The target was a muconolactone Delta-isomerase family protein from Micromonospora. The site was a mostly helical surface formed by two stretches of its chain, with acidic, basic and small nonpolar side chains on display.

Target sequence: MEFFVDMVTTVPEGTSEDEVADMRTREAARSAQLTAQGNLLRLWRPPLAPGEWRTWGLFRADDADQLETVLASMPLRAWRRETVTPLTPHPNDPGPPAR

The binder was an antibody Fv, with residues numbered sequentially along each chain shown.

Starting design: VH: QVQLQESGPGLVAPSQSLSITCTVSGFSLTKHGVNWVRQPPGKGLEWLGMIRKSGNKNYNSALKSRLSISKDNSKSQVFLKMNSLHTDDTARYYCAREDLGFIDYWGQGTTVTVSS VL: DIVLTQSPASLSASVGETVTITCRASGNKNVPIAWYQQKQGKSPQLLVYYTDVPADGVPSRFSGSGSGTQYSLKINSLQPDDFGSYYCQHQVFKHTFGGGTKLEIK

In silico complex, binder last:
């Protein structure tokens, strides 16, 4: 199944720039693993207000419980609020781009 | 081959200070952080603190007033200092390498006994 | 600060059994965790990181998972060498350990 996940990140007060940089590095490493596993398909930056940290993601998991395990494994989860929308295939879905 | 080795005083009197040196090999302190963890006899693991590759530090909130962690990148050494020792500070003290938020290599640990 | 509560504190099992050890994070959210094994008289060793990723060289009978604020380490087909203590740890900057679970032979 595919899921659209709206991920809003809020850095806790008192977090140093070094700690934020470290979390970004961990998140990138984990995202690469999830991509290789087929659980993370796409990431986008939506239109953002000044100072906003928000990411839209397209995830793949067997069910909502596996998706929760995937999201819970991500380093930024500790600073994140997530809204999950399960997706159903559309009969007119064009599929992957032809080459 | 990543290695960490702790060297400490063995026996220390109450109210004195503890100093432990962690000597590392097989990696650079400019590329990995190091954690300090202790284990009292027959008890669980207690995280003491860490020094990140940048030199910035994080400490266990309950112990922060008594702890100091530092390093010398050129000597491949990390230092733990703990002031105002109690008999409850008797433990095996470990240094351990961090990678991406987890500990992947541990030293053998050194036992410190706080006793009159 | 995130507090990790492990259960059970001790567990008796026989060789060949399957056991599950749990770790619960305080607060409203899961965090990534690691699992460590400590055999008697030895230093801890990493088993699982990022909640469900096995460390290099860890047998496939060890698996991690998470749901809500609860995490599990599952050990299938216990071997004699698996008896010892197990600790969970969260991977945020103040690396807090759970209280541990002692796995003993029945």
């Amino acid at each position: 199944m595919e899921f659209f996940v709206d991920m809003v990140t809020t850095v806790p007060e008192g977090t140093s720039e070094d700690e934020v940089a470290d979390m970004r590095t961990r998140e990138a490493a984990r995202s690469a693993q999830l991509t290789a596993q087929g659980n993370l398909l796409r990431l986008w930056r939506p239109p953002l207000a000044p100072g906003e940290w928000r990411t839209w993601g397209l995830f793949r998991a067997d069910d909502a419980d596996q998706l929760e395990t995937v999201l819970a494994s991500m380093p930024l989860r500790a600073w994140r609020r997530e809204t999950v929308t399960p997706l159903t295939p559309h009969p007119n879905d064009p599929g992957p781009p032809a080459r | 081959q990543v290695q960490l080795q702790e060297s400490g005083p063995g026996l220390v009197a109450p109210s004195q200070s503890l100093s432990i040196t962690c000597t590392v090999s097989g990696f650079s302190l400019t590329k990995h952080g190091v954690n300090w963890v202790r284990q009292p006899p027959g008890k669980g693991l207690e995280w003491l603190g860490m020094i990140r590759k940048s030199g910035n530090k994080n400490y266990n909130s309950a112990l922060k007033s008594r702890l100091s962690i530092s390093k010398d990148n050129s000597k491949s050494q990390v230092f733990l200092k703990m002031n105002s020792l109690h008999t409850d500070d008797t433990a095996r003290y470990y240094c351990a390498r961090e990678d991406l938020g987890f500990i992947d290599y541990w030293g053998q640990g050194t036992t410190v006994t706080v006793s009159s | 600060d995130i507090v990790l509560t492990q259960s059970p504190a001790s567990l008796s099992a026989s060789v060949g059994e399957t056991v599950t050890i749990t770790c619960r994070a305080s607060g409203n959210k899961n965090v990534p965790i690691a699992w460590y094994q400590q055999k008697q008289g030895k230093s801890p060793q990493l088993l699982v990181y990022y909640t469900d990723v096995p460390a290099d060289g860890v047998p496939s009978r060890f698996s991690g998972s998470g749901s809500g604020t609860q995490y599990s380490l599952k050990i299938n087909s216990l071997q004699p060498d698996d008896f010892g203590s197990y600790y969970c740890q969260h991977q945020v900057f103040k690396h807090t350990f759970g209280g541990g679970t002692k796995l003993e032979i029945k």

Each variant was made from the best design so far, called the parent, and compared with it. All structures and binding effects described here came from computation, and none was measured in an experiment.

## Variant 1: light-chain Asn30Leu/Val92Ser

Light-chain Asn30, in CDR-L1, rested against target Ala72 and Arg77, while Val92, in CDR-L3, only grazed target Arg26 and Ala78. Asn30Leu/Val92Ser was predicted to be beneficial, and the variant became the parent.

Leu30 lay against target Ala72 and made a backbone hydrogen bond to Arg77, while Ser92 stayed marginal. Light-chain Lys29 also met target Arg77, despite their like charges, and light-chain Gln91 lost a backbone hydrogen bond to target Arg26. Leucine may have suited the alanine's nonpolar surface, but neither substitution was tested alone.

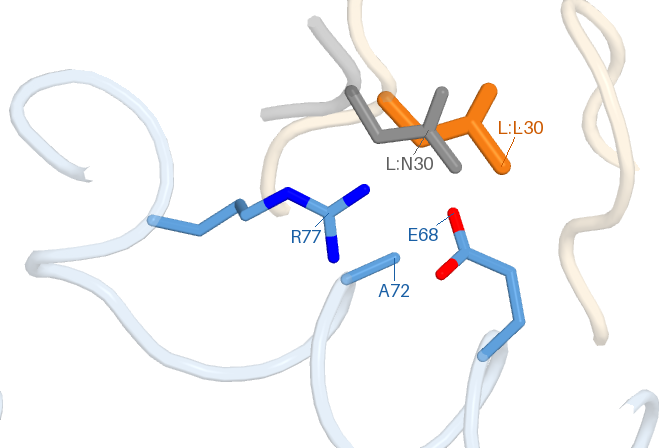
Light-chain Asn30Leu, with the old side chain in gray, the new one in orange, and target Glu68, Ala72 and Arg77 in blue. Throughout, dashed lines are the polar contacts of just the one model drawn; a bond that most other predictions lack is treated as absent in the text.

## Variant 2: light-chain Tyr50Phe

Tyr50Phe removed the hydroxyl from a CDR-L2 ring that leaned on target Arg30 and Gln33. Computed binding went down sharply, and no reliable pose emerged. The hydroxyl may have suited those polar neighbors, although no hydrogen bond had been identified to explain so large a loss.

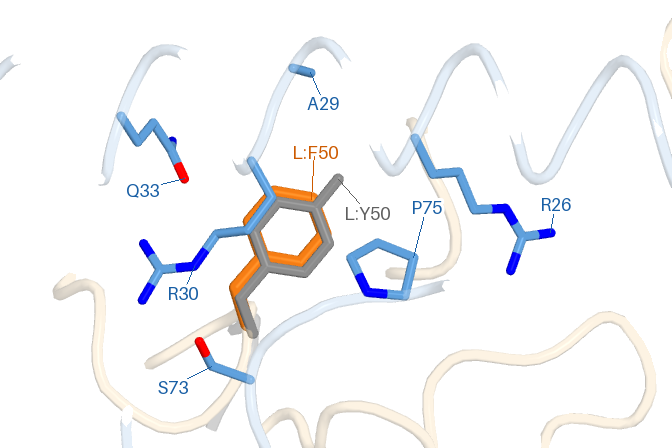
Light-chain Tyr50Phe overlaid on the parent's pose, near target Arg30, Gln33, Ser73 and Pro75.

## Variant 3: heavy-chain Asn56Lys

Heavy-chain Asn56, in CDR-H2, hydrogen-bonded to target Asp18. Substituting lysine was predicted to be strongly deleterious, leaving the complex poorly defined. Opposite charges alone would have suggested a gain, so perhaps the long, flexible lysine could not reproduce the geometry of the short amide.

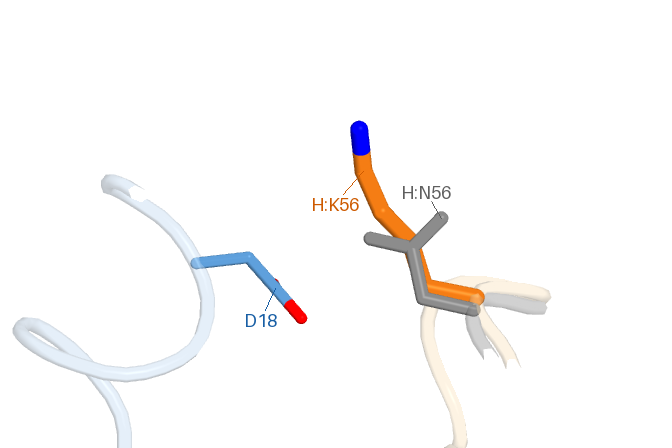
Heavy-chain Asn56Lys beside target Asp18.

## Variant 4: light-chain Phe93Trp

Phe93Trp enlarged a CDR-L3 ring that sat against target Glu19, Asp22, Met23 and Arg26. Computed binding fell steeply, and the Fv could not be placed with confidence. Phenylalanine fitted among side chains from successive helical turns, where there may have been too little room for an indole.

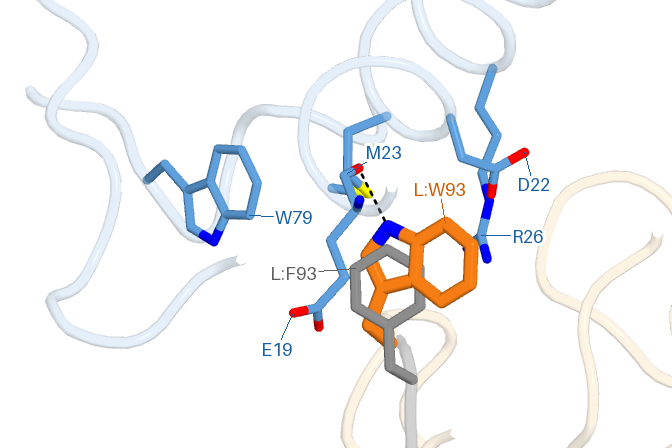
Light-chain Phe93Trp among target Glu19, Asp22, Met23, Arg26 and Trp79.

## Variant 5: light-chain Lys29Asn

Light-chain Lys29, in CDR-L1, lay along target Arg77, close to its positive charge, and hydrogen-bonded to the backbone of target Arg80. The change to asparagine was predicted to be highly deleterious and gave no trustworthy pose. Lysine's reach to the backbone probably mattered more than any repulsion from the arginine.

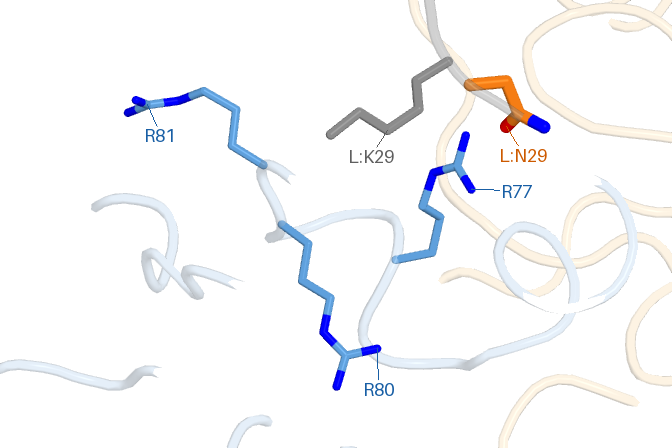
Light-chain Lys29Asn superimposed on the parent's pose, with target Arg77, Arg80 and Arg81.

## Variant 6: light-chain Pro32Leu/Tyr49Gln

In the light chain, Pro32 of CDR-L1 nestled against target Ser73, Met74 and Pro75, and framework Tyr49 hydrogen-bonded to target Gln33. With Pro32Leu/Tyr49Gln, computed binding went far down, and the new contacts could not be established. Leucine could have disturbed the loop, or glutamine could have fallen short of the tyrosine's partner, but the pair did not separate these effects.

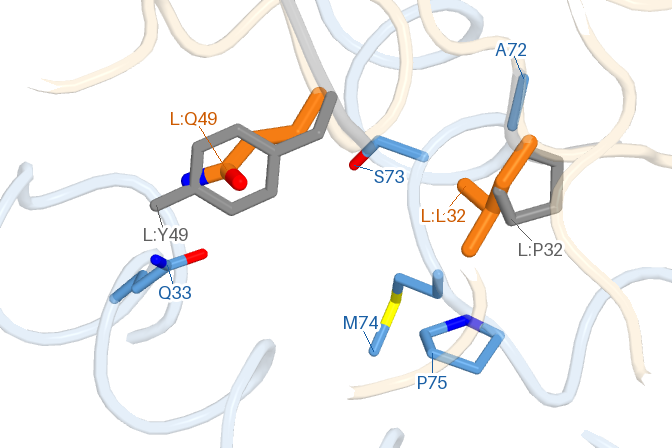
Light-chain Pro32Leu/Tyr49Gln overlaid on the parent's pose, near target Gln33, Ser73, Met74 and Pro75.

## Variant 7: light-chain Pro32Ala

Pro32Ala changed only the proline that touched target Ser73, Met74 and Pro75. It too was predicted to be strongly deleterious, with no dependable pose. Since neither the larger nor the smaller replacement fared well, the likely requirement was proline's ring, which both supplies a contact surface and restrains the backbone.

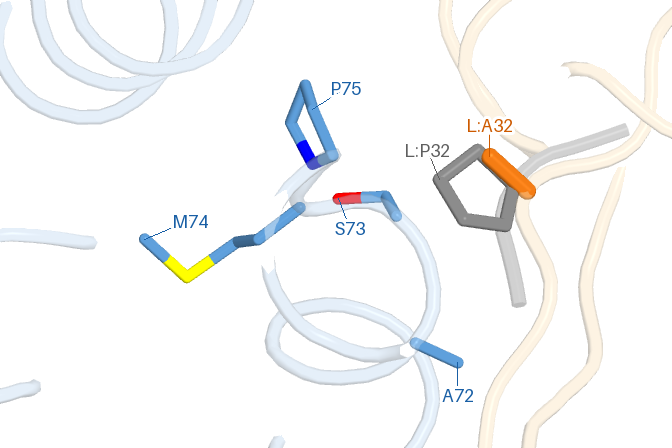
Light-chain Pro32Ala placed on the parent's pose, with target Ala72, Ser73, Met74 and Pro75.

## Variant 8: light-chain Thr51Val

Light-chain Thr51, in CDR-L2, only brushed target Ala72 and Ser73, and Thr51Val exchanged its hydroxyl for a methyl group. Computed binding went up, and the substitution was carried forward.

Val51 made firmer contact with target Ser73. Elsewhere, heavy-chain Leu100 gained contact with target Thr25, and light-chain Tyr50 lost contact with target Gln33. Valine has nearly the shape of threonine but sheds water more easily, which may have let it settle against the helix.

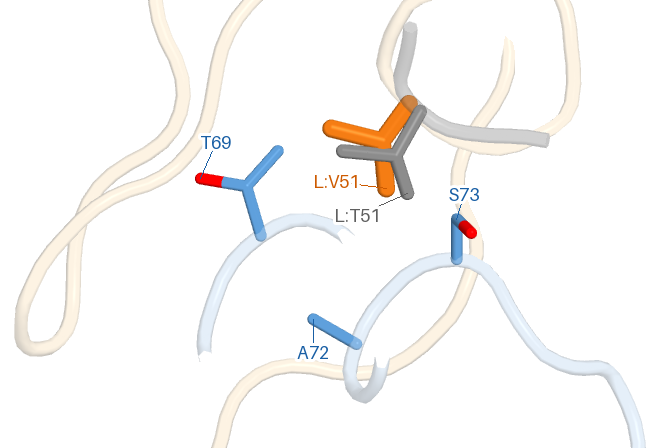
Light-chain Thr51Val next to target Thr69, Ala72 and Ser73.

## Variant 9: heavy-chain Arg52Pro/light-chain Tyr49Val

Heavy-chain Arg52, in CDR-H2, formed salt bridges with target Asp18 and Glu19, and light-chain Tyr49 still hydrogen-bonded to target Gln33. Replacing them with proline and valine, respectively, was predicted to be severely deleterious.

Neither new residue kept a consistent contact with the target, and heavy-chain Ser54 lost its hydrogen bond to target Asp18. Losing the positive partner of two carboxylates was a plausible cause, though the tyrosine substitution may also have contributed.

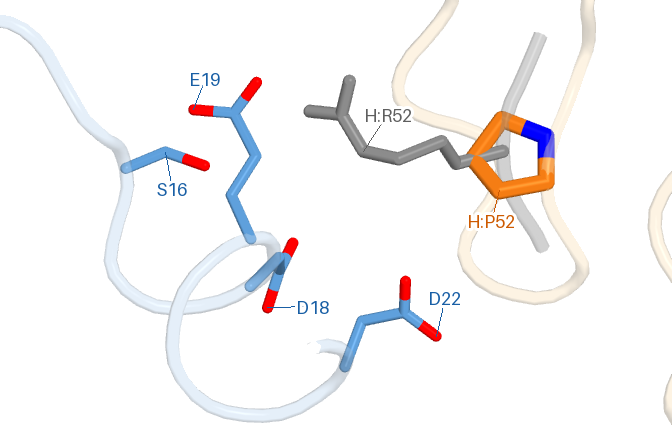
Heavy-chain Arg52Pro with target Ser16, Asp18, Glu19 and Asp22.

## Variant 10: heavy-chain Arg52Asp/light-chain Leu30Met

Heavy-chain Arg52Asp reversed the charge that paired with target Asp18 and Glu19, while light-chain Leu30Met altered the residue touching target Ala72 and Arg77. Computed binding dropped heavily, and no convincing complex was obtained. Repulsion among carboxylates seemed the likeliest reason, but methionine's share remained unknown.

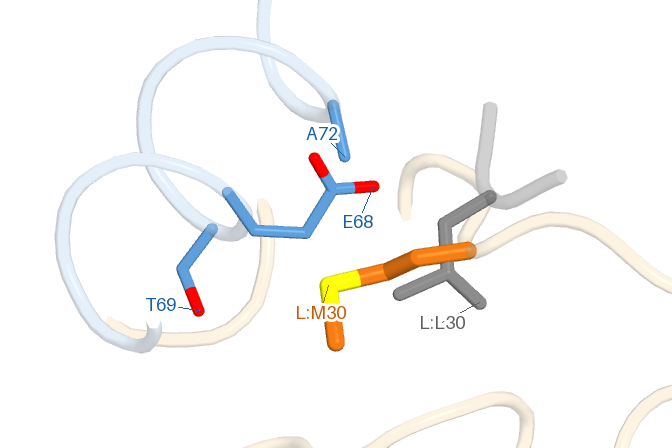
Light-chain Leu30Met near target Glu68, Thr69 and Ala72.

## Variant 11: heavy-chain Asn56Tyr

In this parent, heavy-chain Asn56 made only glancing contact with target Asp18. Tyrosine there was predicted to be strongly deleterious and left the pose uncertain. That faint contact did not explain the result, although the lysine and tyrosine variants together suggested that this part of the loop tolerated large side chains poorly.

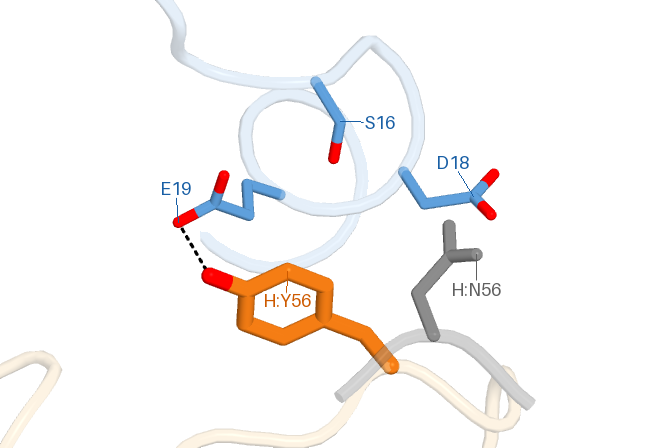
Heavy-chain Asn56Tyr beside target Ser16, Asp18 and Glu19.

## Variant 12: heavy-chain Asn58Leu

Heavy-chain Asn58, also in CDR-H2, hydrogen-bonded to target Glu19. With leucine in its place, computed binding went down by a wide margin, and the Fv had no reliable placement. Leucine is similar in size but its side chain cannot donate a hydrogen bond, so it probably left the carboxylate short of a partner.

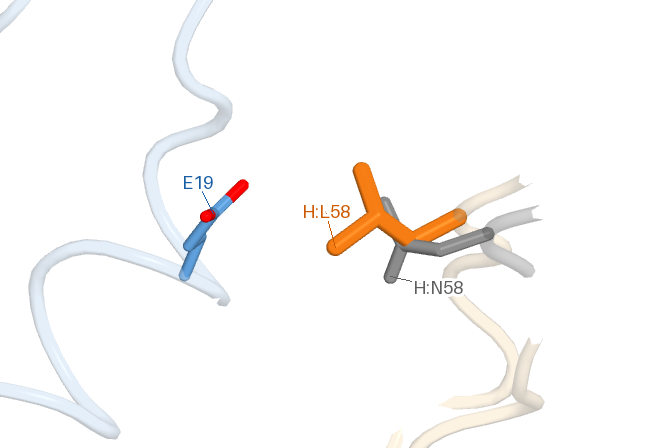
Heavy-chain Asn58Leu beside target Glu19.

## Variant 13: light-chain Leu30Tyr

Leu30Tyr put an aromatic ring where leucine touched target Ala72 and made a backbone hydrogen bond to target Arg77. The substitution was predicted to be deleterious.

Tyr30 lay against both residues, but the hydrogen bond disappeared, as did one from light-chain Lys29 to the backbone of target Arg77. The ring may have displaced CDR-L1 enough to spoil these bonds.

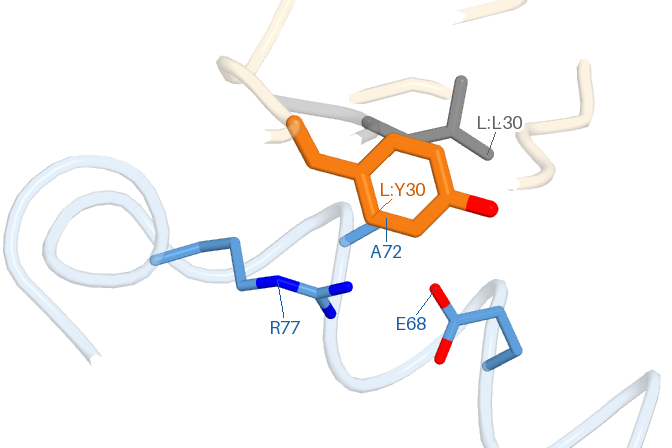
Light-chain Leu30Tyr with target Glu68, Ala72 and Arg77.

## Variant 14: heavy-chain Leu100Asp/light-chain Val53Glu

Heavy-chain Leu100, in CDR-H3, rested on target Thr25 and Arg26, while light-chain Val53, in CDR-L2, skimmed target Arg30 and Gln33. Making both acidic sent computed binding sharply down.

Glu53 gained a salt bridge to target Arg30 and a hydrogen bond to target Gln37, but Asp100 hardly reached the target, and light-chain Tyr49 lost its bond to target Gln33. The new polar contacts apparently could not repay those losses, though neither substitution could be singled out.

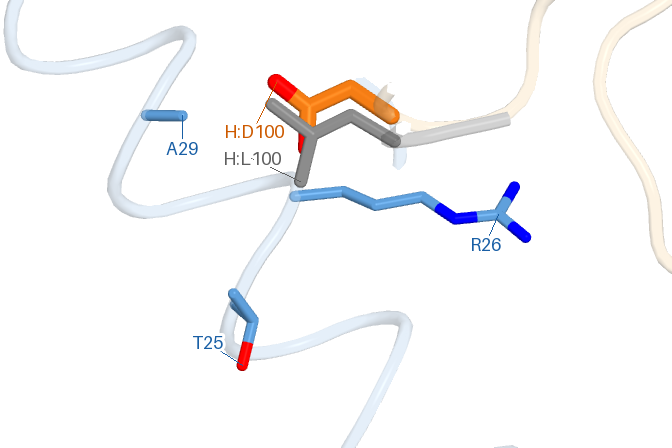
Heavy-chain Leu100Asp near target Thr25, Arg26 and Ala29.

## Variant 15: light-chain Leu30Phe

Leu30Phe replaced the leucine beside target Ala72 and Arg77 with a ring lacking a hydroxyl. Computed binding went down.

Phe30 leaned on target Arg77 and formed a hydrogen bond with target Ala78, backbone to backbone. However, light-chain Lys29 lost its bonds to the target backbone at Arg77 and Arg80. Both aromatic substitutions thus disturbed the neighboring lysine, pointing to ring bulk as the likely problem.

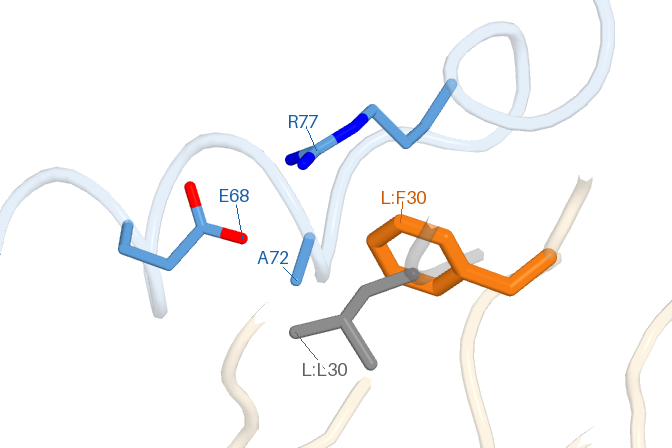
Light-chain Leu30Phe near target Glu68, Ala72 and Arg77, with the parent overlaid on the variant's pose.

## Variant 16: light-chain Asp52Asn

Light-chain Asp52, in CDR-L2, formed a salt bridge with target Arg30, and Asp52Asn removed its charge while preserving its size. This was predicted to be beneficial, and the variant became the parent.

Asn52 hydrogen-bonded to target Arg30 and touched Thr69. Light-chain Val51 gained contact with target Ala72, while heavy-chain Leu100 lost contact with target Thr25. A neutral amide costs less to bury than a carboxylate, which may have let the loop fit more closely while still engaging the arginine.

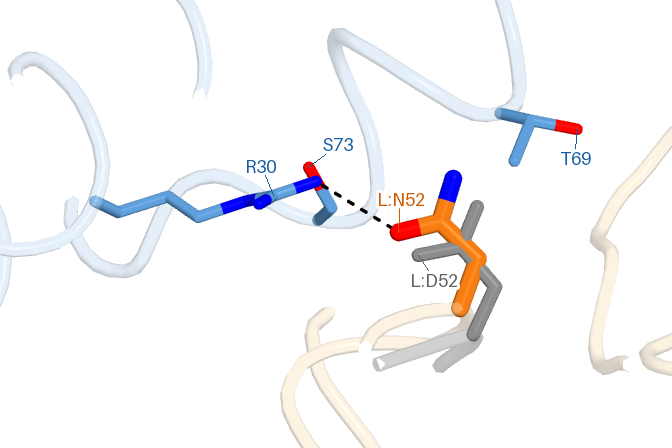
Light-chain Asp52Asn with target Arg30, Thr69 and Ser73.

## Variant 17: heavy-chain Leu100Ile/light-chain His95Tyr

Heavy-chain Leu100 now lay against target Arg26, and light-chain His95, in CDR-L3, had no persistent target contact. Changing them to isoleucine and tyrosine, respectively, was predicted to be highly deleterious.

Tyr95 hydrogen-bonded to target Arg26, but Ile100 only grazed that arginine, and heavy-chain Glu98 lost its salt bridge to it. Light-chain Leu30 also lost its backbone bond to target Arg77. Either substitution could have upset the arrangement around target Arg26.

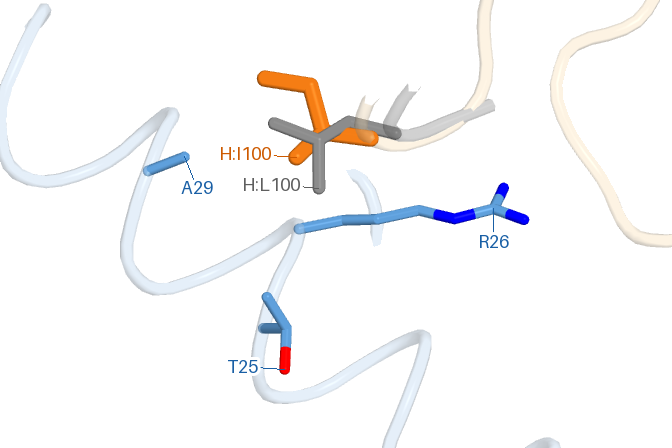
Heavy-chain Leu100Ile next to target Thr25, Arg26 and Ala29.

## Variant 18: heavy-chain Arg52Val/Asn58Glu

Arg52Val/Asn58Glu replaced both the arginine bridging target Asp18 and Glu19 and the asparagine bonded to target Glu19. Computed binding went far down, with no credible pose. Removing a positive charge and adding a negative one probably made CDR-H2 a poor match for this acidic patch.

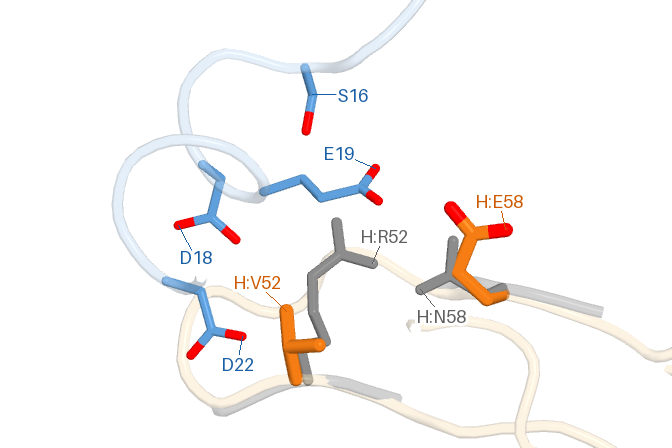
Heavy-chain Arg52Val/Asn58Glu with target Ser16, Asp18, Glu19 and Asp22.

## The resulting design

The best design overall was variant 16, carrying light-chain Asn30Leu/Thr51Val/Asp52Asn/Val92Ser and an unchanged heavy chain. Its computed binding was far better than that of the starting design, and its interface was predicted with moderate confidence.

Final design: VH: QVQLQESGPGLVAPSQSLSITCTVSGFSLTKHGVNWVRQPPGKGLEWLGMIRKSGNKNYNSALKSRLSISKDNSKSQVFLKMNSLHTDDTARYYCAREDLGFIDYWGQGTTVTVSS VL: DIVLTQSPASLSASVGETVTITCRASGNKLVPIAWYQQKQGKSPQLLVYYVNVPADGVPSRFSGSGSGTQYSLKINSLQPDDFGSYYCQHQSFKHTFGGGTKLEIK

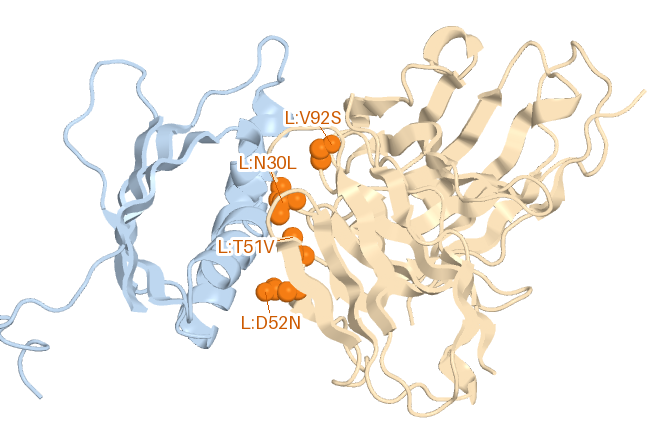
The final complex, with the target in pale blue, the binder in pale orange, and side chains that differ from the start as orange spheres.

## What this target wanted from a binder

At target Asp18 and Glu19, the predictions favored a positive charge surrounded by short hydrogen-bond donors, supplied by heavy-chain Arg52, Ser54, Asn56 and Asn58. Around target Arg26, they favored keeping the heavy-chain Glu98 salt bridge and the nonpolar contacts of heavy-chain Leu100 and light-chain Phe93.

Along target Glu68 to Arg80, the preferred light chain had a long Lys29 reaching the backbone, an aliphatic Leu30, a rigid Pro32 and a small nonpolar Val51. Near target Arg30 and Gln33, it kept light-chain Tyr49 and Tyr50, including the latter's hydroxyl, and used a neutral Asn52.

The predictions argued against acidic, bulky or nonpolar replacements in CDR-H2, aromatic rings at light-chain position 30, and a larger ring at light-chain position 93. They favored substitutions of similar size that preserved neighboring contacts, and a new salt bridge or hydrogen bond was not enough when established contacts were lost along with it.